# Fitting an antibody around a neuroparsin leucine

One leucine, set in a loop of neuroparsin from *Polyphaga*, lay at the heart of this antibody's binding site, ringed by heavy-chain side chains. The structures and binding effects described here were all computed, and none was measured.

The target sequence: MRATPILPLLFALVVTTFSYMSDARSLCTPCFTEEECDKEPEHFCMWGVARDSCNKKVCAKGPGERCGGPLGVLGQCGAGMMCYSDEICHGCSSKTFECYP

The starting antibody Fv, numbered sequentially along each chain: VH: EVQLLESGGGVVQPGGSLRLSCAASGFAFSSTHMNWVRQAPGRGLEWVSAINFNSSIIYYADSVKGRFTISRDNSKNTLYLQMNSLRAEDTAVYYCAKFLTFRASGENHIVIDYWGQGTLVTVSS VL: DIVMTQSPLSLPVTPGEPASISCRSSQSLLLSDDINLLDWYLQKPGQSPQLLIYLASNRASGVPDRFSGSGSGTDFTLKISRVEAEDVGVYYCMQIRHAPFTFGQGTRLEIK

Predicted complex (target, then binder):
Amino acid sequence: MRATPILPLLFALVVTTFSYMSDARSLCTPCFTEEECDKEPEHFCMWGVARDSCNKKVCAKGPGERCGGPLGVLGQCGAGMMCYSDEICHGCSSKTFECYP
Amino acid sequence: EVQLLESGGGVVQPGGSLRLSCAASGFAFSSTHMNWVRQAPGRGLEWVSAINFNSSIIYYADSVKGRFTISRDNSKNTLYLQMNSLRAEDTAVYYCAKFLTFRASGENHIVIDYWGQGTLVTVSS
Amino acid sequence: DIVMTQSPLSLPVTPGEPASISCRSSQSLLLSDDINLLDWYLQKPGQSPQLLIYLASNRASGVPDRFSGSGSGTDFTLKISRVEAEDVGVYYCMQIRHAPFTFGQGTRLEIK
Repeated sequence: MRATPILPLLFALVVTTFSYMSDARSLCTPCFTEEECDKEPEHFCMWGVARDSCNKKVCAKGPGERCGGPLGVLGQCGAGMMCYSDEICHGCSSKTFECYP
Repeated sequence: EVQLLESGGGVVQPGGSLRLSCAASGFAFSSTHMNWVRQAPGRGLEWVSAINFNSSIIYYADSVKGRFTISRDNSKNTLYLQMNSLRAEDTAVYYCAKFLTFRASGENHIVIDYWGQGTLVTVSS
Repeated sequence: DIVMTQSPLSLPVTPGEPASISCRSSQSLLLSDDINLLDWYLQKPGQSPQLLIYLASNRASGVPDRFSGSGSGTDFTLKISRVEAEDVGVYYCMQIRHAPFTFGQGTRLEIK
């Protein structure tokens, strides 16, 4: 009579419920067509164009601006520059020729 | 409803190869950064690899670099881990895990918010 | 690589009593003012890990308010104000400030 009340399934259900409460689309609106994903930024991008975490076009980072971070979440440097370990764009923009040593 | 379903685990001899797959649904996979995390039997969690949404940024743990290759096919909503030159210490449950991307203080941030059930890889002679 | 060190590694607790778990990193986890890239996970027996706390101090959706996180830079703490039987499992801190991402060794919380 007491072999039935072992409740591993109830613990699994509780954990599954918590897991299902996560929201994967909280911050950036995904684009669904190539036309939407390839929409140009509204403002002129002095340092060129890059992609954000939702594959949308955004302005690239310029000399001395913050970049990188885990999986690039802080942004990408424009052409001619590199994001160094200090998380700053170094080098010279190939578009404006401005530099950050 | 978010789902991450790992497959491809099994028993393999040292030096062998396996390819793990993770089928994703219930979220925008093609705009989501992904991970593999493993756990040896009776041991703690070890992060293995991460890949951003378009495969332009890829990281590996030192213990797997040169032997494992993470990849993704956004048209199939599937994450992969190719494991070559397997060793006994690679024996573990392998979890597929997704990042949630969110904004705080005007910047994007990430956190692993969902984990699959895992698939067991056993490397033994 | 950033080494994450948890203490204690084993934590027996009487139900209803508080619990505290320390996580120390070998390098600062600050990304910016007030943003520390340190997360906490709970792995209950036989289950996959689940997110508890993100950015050092924010509770994930559905996590009871008896869980709290604090700390900055290299020293972080997870507190449970009143431990319940369902809190049994292994607690991990994880840094994502610099690749390769790393976990602490885990703290096994058990009921006395």

That leucine was Leu71. Its neighbor Pro70 lay against the light chain, while target Arg66 formed a salt bridge with heavy-chain Glu107. Each mutant was built on the current lead, initially this starting design, and compared with it.

## Around Asp52 and Leu71

Heavy-chain p.Asn108Tyr replaced a CDR-H3 residue that only grazed target Val73. It was predicted to improve binding, and the mutant became the current lead. The antibody settled into a different position, with Tyr108 resting against target Val73 and Asp52 and hydrogen-bonding to the latter. The longer side chain probably reached a partner that asparagine could not.

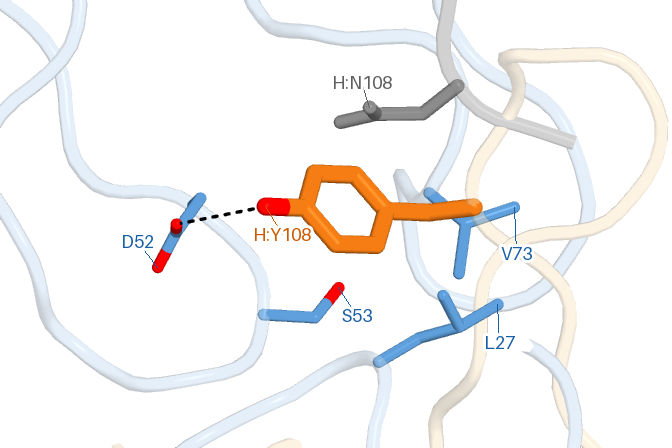
Heavy-chain p.Asn108Tyr near target Asp52 and Val73, with the old side chain in gray, the new one in orange and target residues in blue. Dashes in these pictures mark polar contacts in a single prediction; a bond that most other predictions lack is treated as absent in the text.

In CDR-H2, heavy-chain p.Tyr59Met removed a ring that leaned on target Leu71 and hydrogen-bonded to its backbone. The mutation was predicted to impair binding. Methionine still touched the leucine but had no hydroxyl to offer, suggesting that nonpolar contact alone was not enough here.

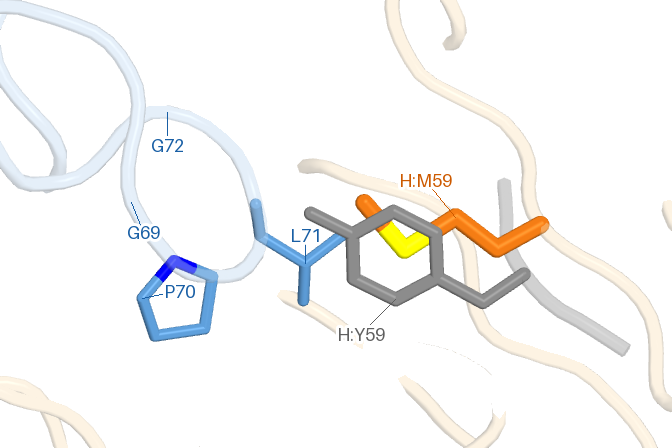
Heavy-chain p.Tyr59Met beside target Pro70, Leu71 and Gly72.

Heavy-chain p.Tyr108Gln/light-chain p.Ser61Lys changed the tyrosine contacting target Asp52 and Val73, plus a serine that brushed target Arg25. The pair was predicted to be tolerated, with no gain to displace the current lead. Gln108 kept the Asp52 hydrogen bond and traded the Val73 contact for a hydrogen bond to the target's Ser53 backbone, while Lys61 found no lasting partner. Reach and hydrogen bonding may have mattered more at 108 than the ring itself.

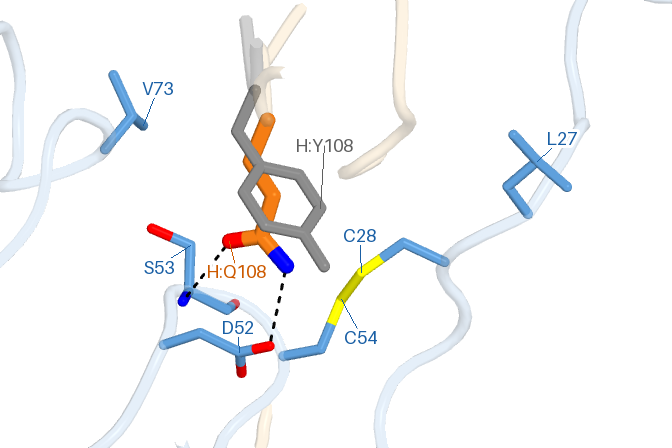
Heavy-chain p.Tyr108Gln with target Asp52, Ser53 and Val73.

## The edges of the interface

Heavy-chain p.Ala104Trp put a large ring at a CDR-H3 position with no consistent target contact. Predicted binding was essentially unchanged, and the mutation was not kept. Tryptophan reached target Asp23, but a charged carboxylate probably offered little to its mostly nonpolar surface.

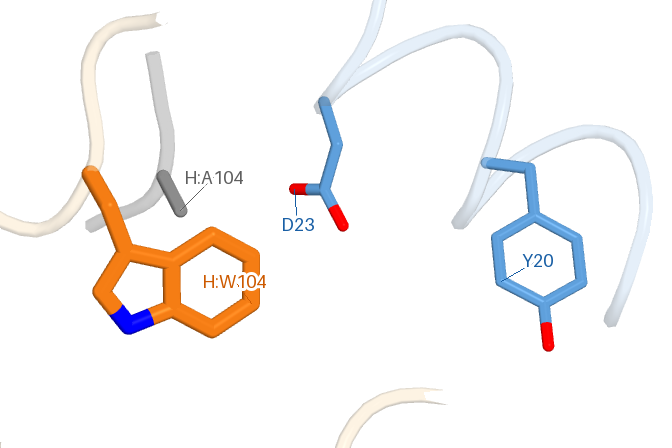
Heavy-chain p.Ala104Trp near target Tyr20 and Asp23.

Light-chain p.Leu55Val/p.Ile96Tyr altered a CDR-L2 leucine that made no regular contact and a CDR-L3 isoleucine that skimmed target Pro70. Together they were predicted to be advantageous, and both joined Tyr108 in the current lead. Neither new residue added a contact. Instead, heavy-chain Ser31 gained contacts with target Pro30 and Asn55, including a hydrogen bond to Asn55, while heavy-chain Ala50 and Ile110 lost touch with target Leu71 and Pro70, respectively. The effect may have been indirect, and neither mutation could be credited alone.

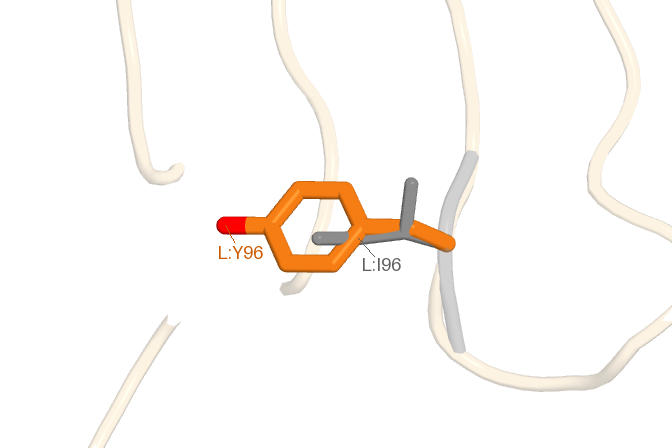
Light-chain p.Ile96Tyr, with the old binder overlaid on the new pose and no target residue near enough to draw.

## CDR-H2 against Leu71

Heavy-chain p.Ile57Val trimmed one carbon from a side chain lying against target Leu71. This was predicted to impair binding. Valine still reached the leucine, but presumably covered less of its hydrophobic surface.

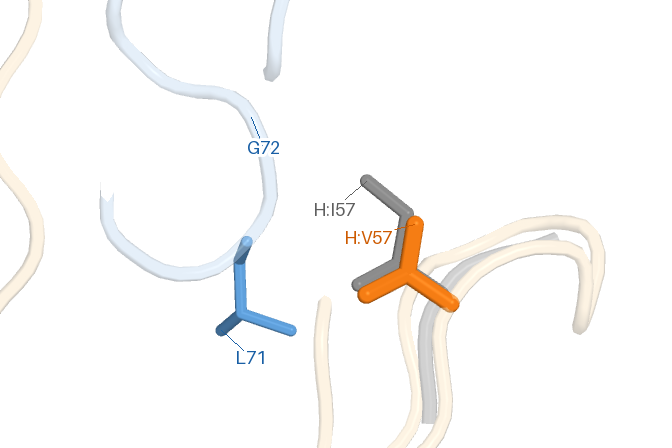
Heavy-chain p.Ile57Val next to target Leu71 and Gly72.

Heavy-chain p.Ile57Gly removed that same Leu71-facing side chain altogether. The predicted damage was severe. Glycine made no stable contact, and heavy-chain Tyr59 lost its hydrogen bond to the Leu71 backbone, among other changes. Bulk at 57 seemed both to cover the leucine and to support the neighboring interaction.

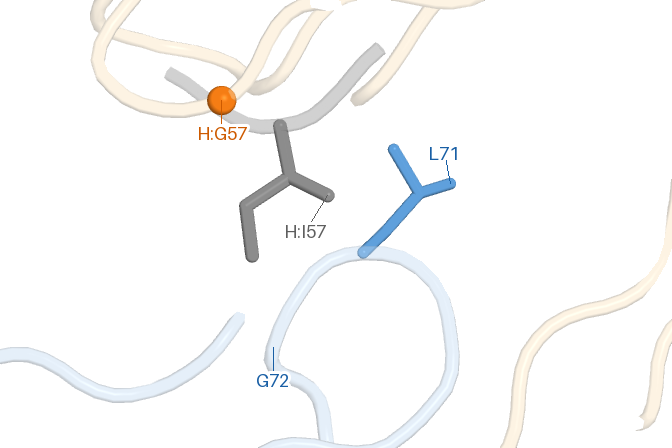
Heavy-chain p.Ile57Gly next to target Leu71 and Gly72.

## The Pro30 and Asn55 flank

Heavy-chain p.Ala28Leu/p.Asp113Val enlarged a CDR-H1 alanine nestled against target Pro30 and Phe32, and replaced a CDR-H3 aspartate with no steady partner on the target. The combination was predicted to be damaging. The antibody moved, Leu28 met target Phe32 and Thr33 but left Pro30, and heavy-chain Ser31 lost its hydrogen bond to the target's Cys31 backbone. Crowding at 28 was plausible, though Val113, still out of contact, could also have been responsible.

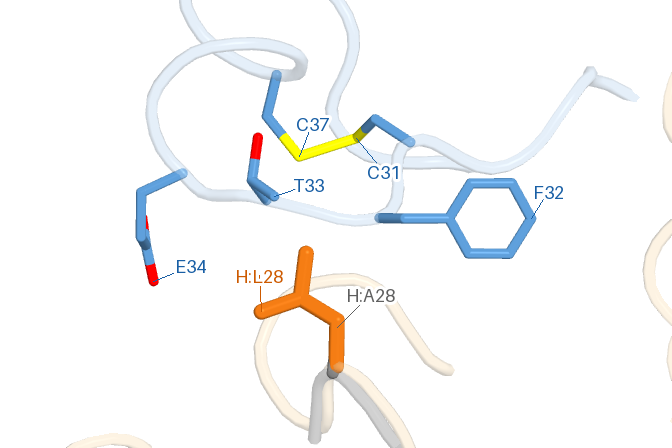
Heavy-chain p.Ala28Leu near target Phe32 and Thr33, with the old binder overlaid on the new pose.

Heavy-chain p.Phe53Tyr added a hydroxyl to a ring that rested on target Arg51 and Asn55. It was predicted to impair binding sharply. Tyr53 hydrogen-bonded to Asn55 but left Arg51, and the hydrogen bonds from heavy-chain Ser31 to Asn55 and heavy-chain His33 to target Ser53 disappeared. The new bond apparently came at the expense of an existing network.

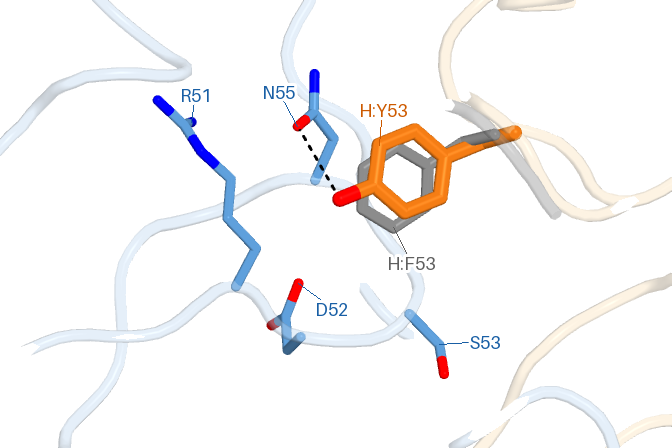
Heavy-chain p.Phe53Tyr among target Arg51, Asp52, Ser53 and Asn55.

## From Leu71 to Arg25

Heavy-chain p.Phe99Trp enlarged a CDR-H3 ring touching target Leu71. The swap was predicted to be tolerated, and the current lead stood. Tryptophan made the same contact, so either aromatic seemed adequate.

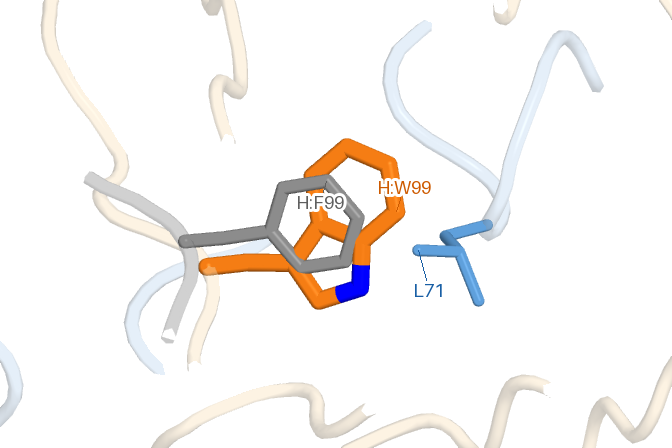
Heavy-chain p.Phe99Trp beside target Leu71.

Heavy-chain p.Phe99Trp/light-chain p.Tyr54Lys repeated that change and also replaced a framework tyrosine in faint contact with target Asp23 and Arg25. This mutant was predicted to impair binding. Trp99 stayed on Leu71, Lys54 held no contact, and heavy-chain His33 lost its hydrogen bond to target Ser53. Since Trp99 alone had been neutral, suspicion fell on the lysine, perhaps for bringing positive charge toward Arg25.

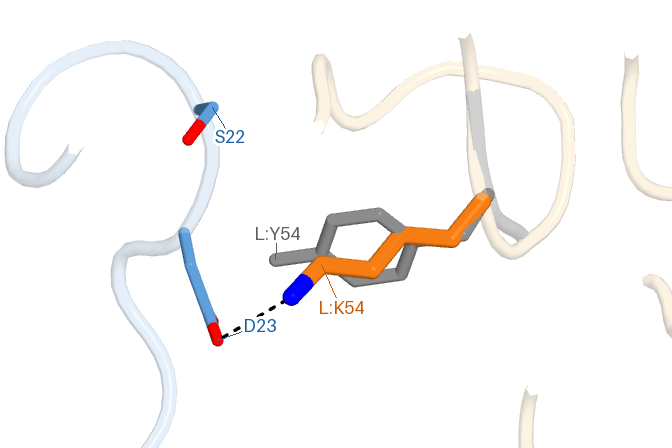
Light-chain p.Tyr54Lys near target Ser22 and Asp23, with the old binder overlaid on the new pose.

Light-chain p.Tyr54Asn substituted a small neutral residue for the same tyrosine near target Asp23 and Arg25. It made little difference to predicted binding and was not carried forward. Asparagine also lacked lasting contacts, so the previous penalty probably arose from lysine itself, or its pairing with Trp99, rather than the missing ring.

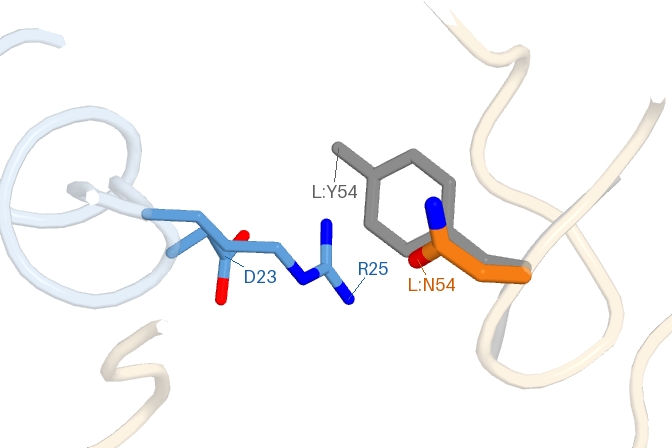
Light-chain p.Tyr54Asn with target Asp23 and Arg25.

Heavy-chain p.Phe102Arg/p.Asp113Phe replaced a ring lying against target Arg25, along with the noncontacting aspartate. The pair was predicted to be highly damaging. Arg102 touched target Leu27 but sat close to the like charge of Arg25, and the antibody shifted, pulling heavy-chain Ser31 from target Pro30 and Asn55. Repulsion was a likely contributor, although its effect could not be separated from that of Phe113, which stayed off the target.

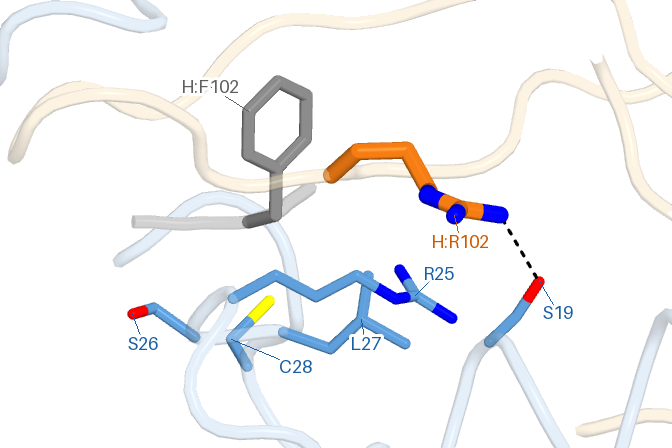
Heavy-chain p.Phe102Arg near target Arg25, Ser26 and Leu27.

## CDR-H1 against Pro30 and Cys31

Heavy-chain p.Ser31Asn/p.Ile51Tyr changed a serine that touched target Pro30 and hydrogen-bonded to Asn55 and the Cys31 backbone, plus an isoleucine at the fringe of target Leu71. A large loss of binding was predicted. Asn31 kept those hydrogen bonds but left Pro30, and Tyr51 remained marginal. The antibody repositioned, separating heavy-chain His33 and Thr101 from target Ser53. Either larger side chain might have disturbed the fit.

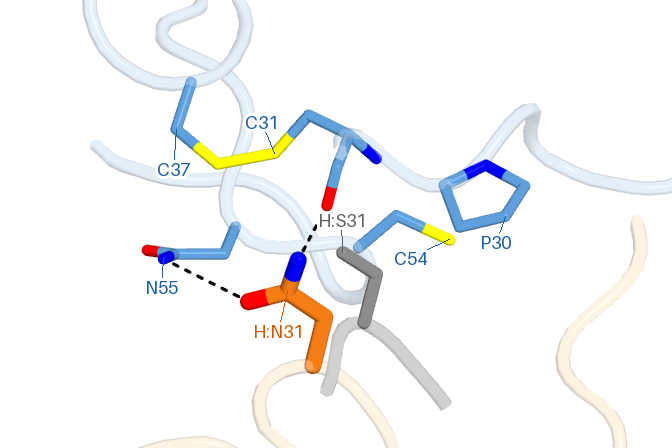
Heavy-chain p.Ser31Asn with target Pro30, Cys31 and Asn55.

Heavy-chain p.Ala28Thr placed a branched side chain where alanine met target Pro30 and Phe32. It was predicted to be damaging. Threonine kept only Pro30, and heavy-chain Ser31 exchanged its hydrogen bonds to target Cys31 and Asn55 for one to the Cys54 backbone. As with leucine, extra bulk at 28 appeared to dislodge the nearby serine.

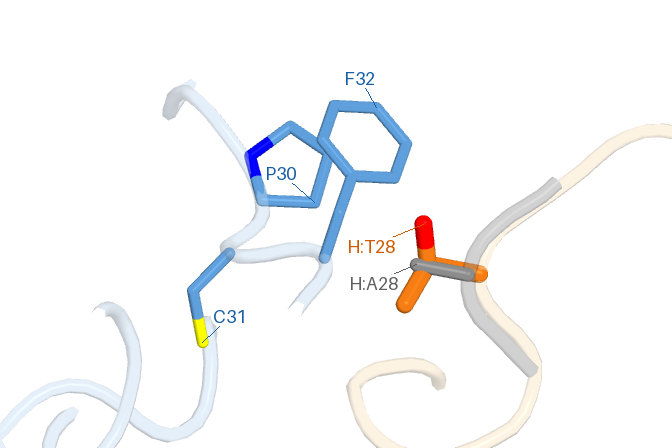
Heavy-chain p.Ala28Thr against target Pro30, Cys31 and Phe32.

## The Leu71 rim and the base of CDR-H3

Heavy-chain p.Ile57Tyr/p.Leu100Ile put a ring in place of the isoleucine against target Leu71 and altered a leucine with no persistent contact. The mutant was predicted to be tolerated without overtaking the current lead. Tyr57 touched target Leu71 and Gly72, while Ile100 remained uninvolved. Position 57 seemed to accept growth more readily than shrinkage, though tyrosine was not tried alone.

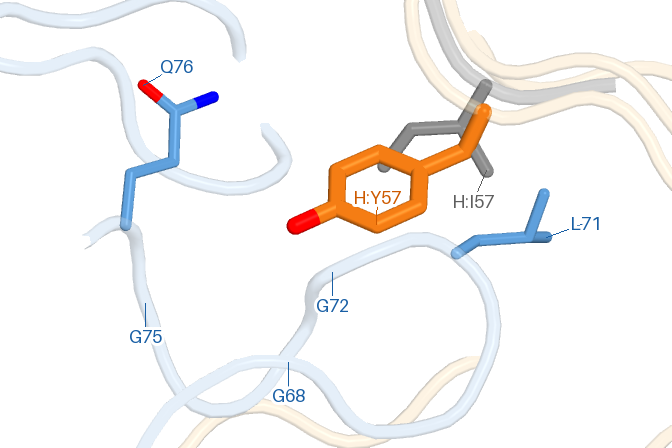
Heavy-chain p.Ile57Tyr with target Leu71 and Gly72.

Heavy-chain p.Asp113Leu changed only the aspartate at the base of CDR-H3, which had no regular target contact. The mutation was predicted to impair binding. Leucine made no contact either, yet heavy-chain His33 lost its hydrogen bond to target Ser53. Direct contacts at 113 could not explain this; the aspartate may have helped shape the loop. Its loss could therefore have contributed to the earlier results with valine and phenylalanine.

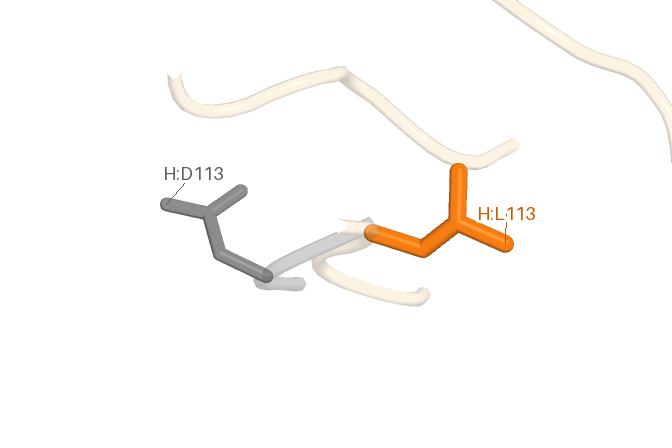
Heavy-chain p.Asp113Leu, with the old binder overlaid on the new pose and no target residue near enough to draw.

## What this neuroparsin site wants

The best design carried heavy-chain p.Asn108Tyr and light-chain p.Leu55Val/p.Ile96Tyr. It was predicted to bind far better than the start, with moderate confidence in the modelled interface.

Its sequence: VH: EVQLLESGGGVVQPGGSLRLSCAASGFAFSSTHMNWVRQAPGRGLEWVSAINFNSSIIYYADSVKGRFTISRDNSKNTLYLQMNSLRAEDTAVYYCAKFLTFRASGEYHIVIDYWGQGTLVTVSS VL: DIVMTQSPLSLPVTPGEPASISCRSSQSLLLSDDINLLDWYLQKPGQSPQLLIYVASNRASGVPDRFSGSGSGTDFTLKISRVEAEDVGVYYCMQYRHAPFTFGQGTRLEIK

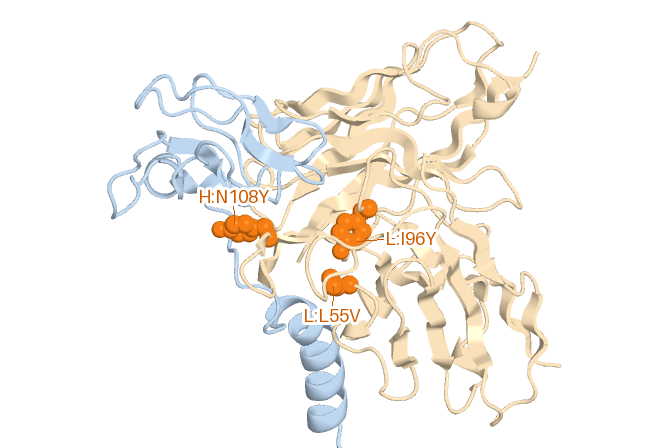
The final complex, with the target in pale blue, the binder in pale orange and the side chains that differ from the start as orange spheres.

The predictions favored enclosing target Leu71 with heavy-chain side chains: at least isoleucine's bulk at 57, a hydrogen-bonding tyrosine at 59 and an aromatic at 99. At heavy-chain 108 they favored a long side chain able to hydrogen-bond to target Asp52. On the flank formed by target Pro30, Cys31 and Asn55, they favored keeping heavy-chain Ala28 and Ser31 small and Phe53 free of a hydroxyl. Light-chain Val55 and Tyr96 were favored as a pair.

Other contacts were never directly varied: heavy-chain His33 with target Ser53, heavy-chain Glu107 with target Arg66, and light-chain Leu37 and Phe101 with target Pro70. Light-chain Arg97 also formed a salt bridge with target Glu87, despite lying near Arg66.

The predictions argued against hydrophobic replacements for heavy-chain Asp113 and, more tentatively, positive charge at heavy-chain 102 or light-chain 54, near target Arg25. They also discouraged adding a contact at the cost of the hydrogen bonds made by heavy-chain Ser31 and His33.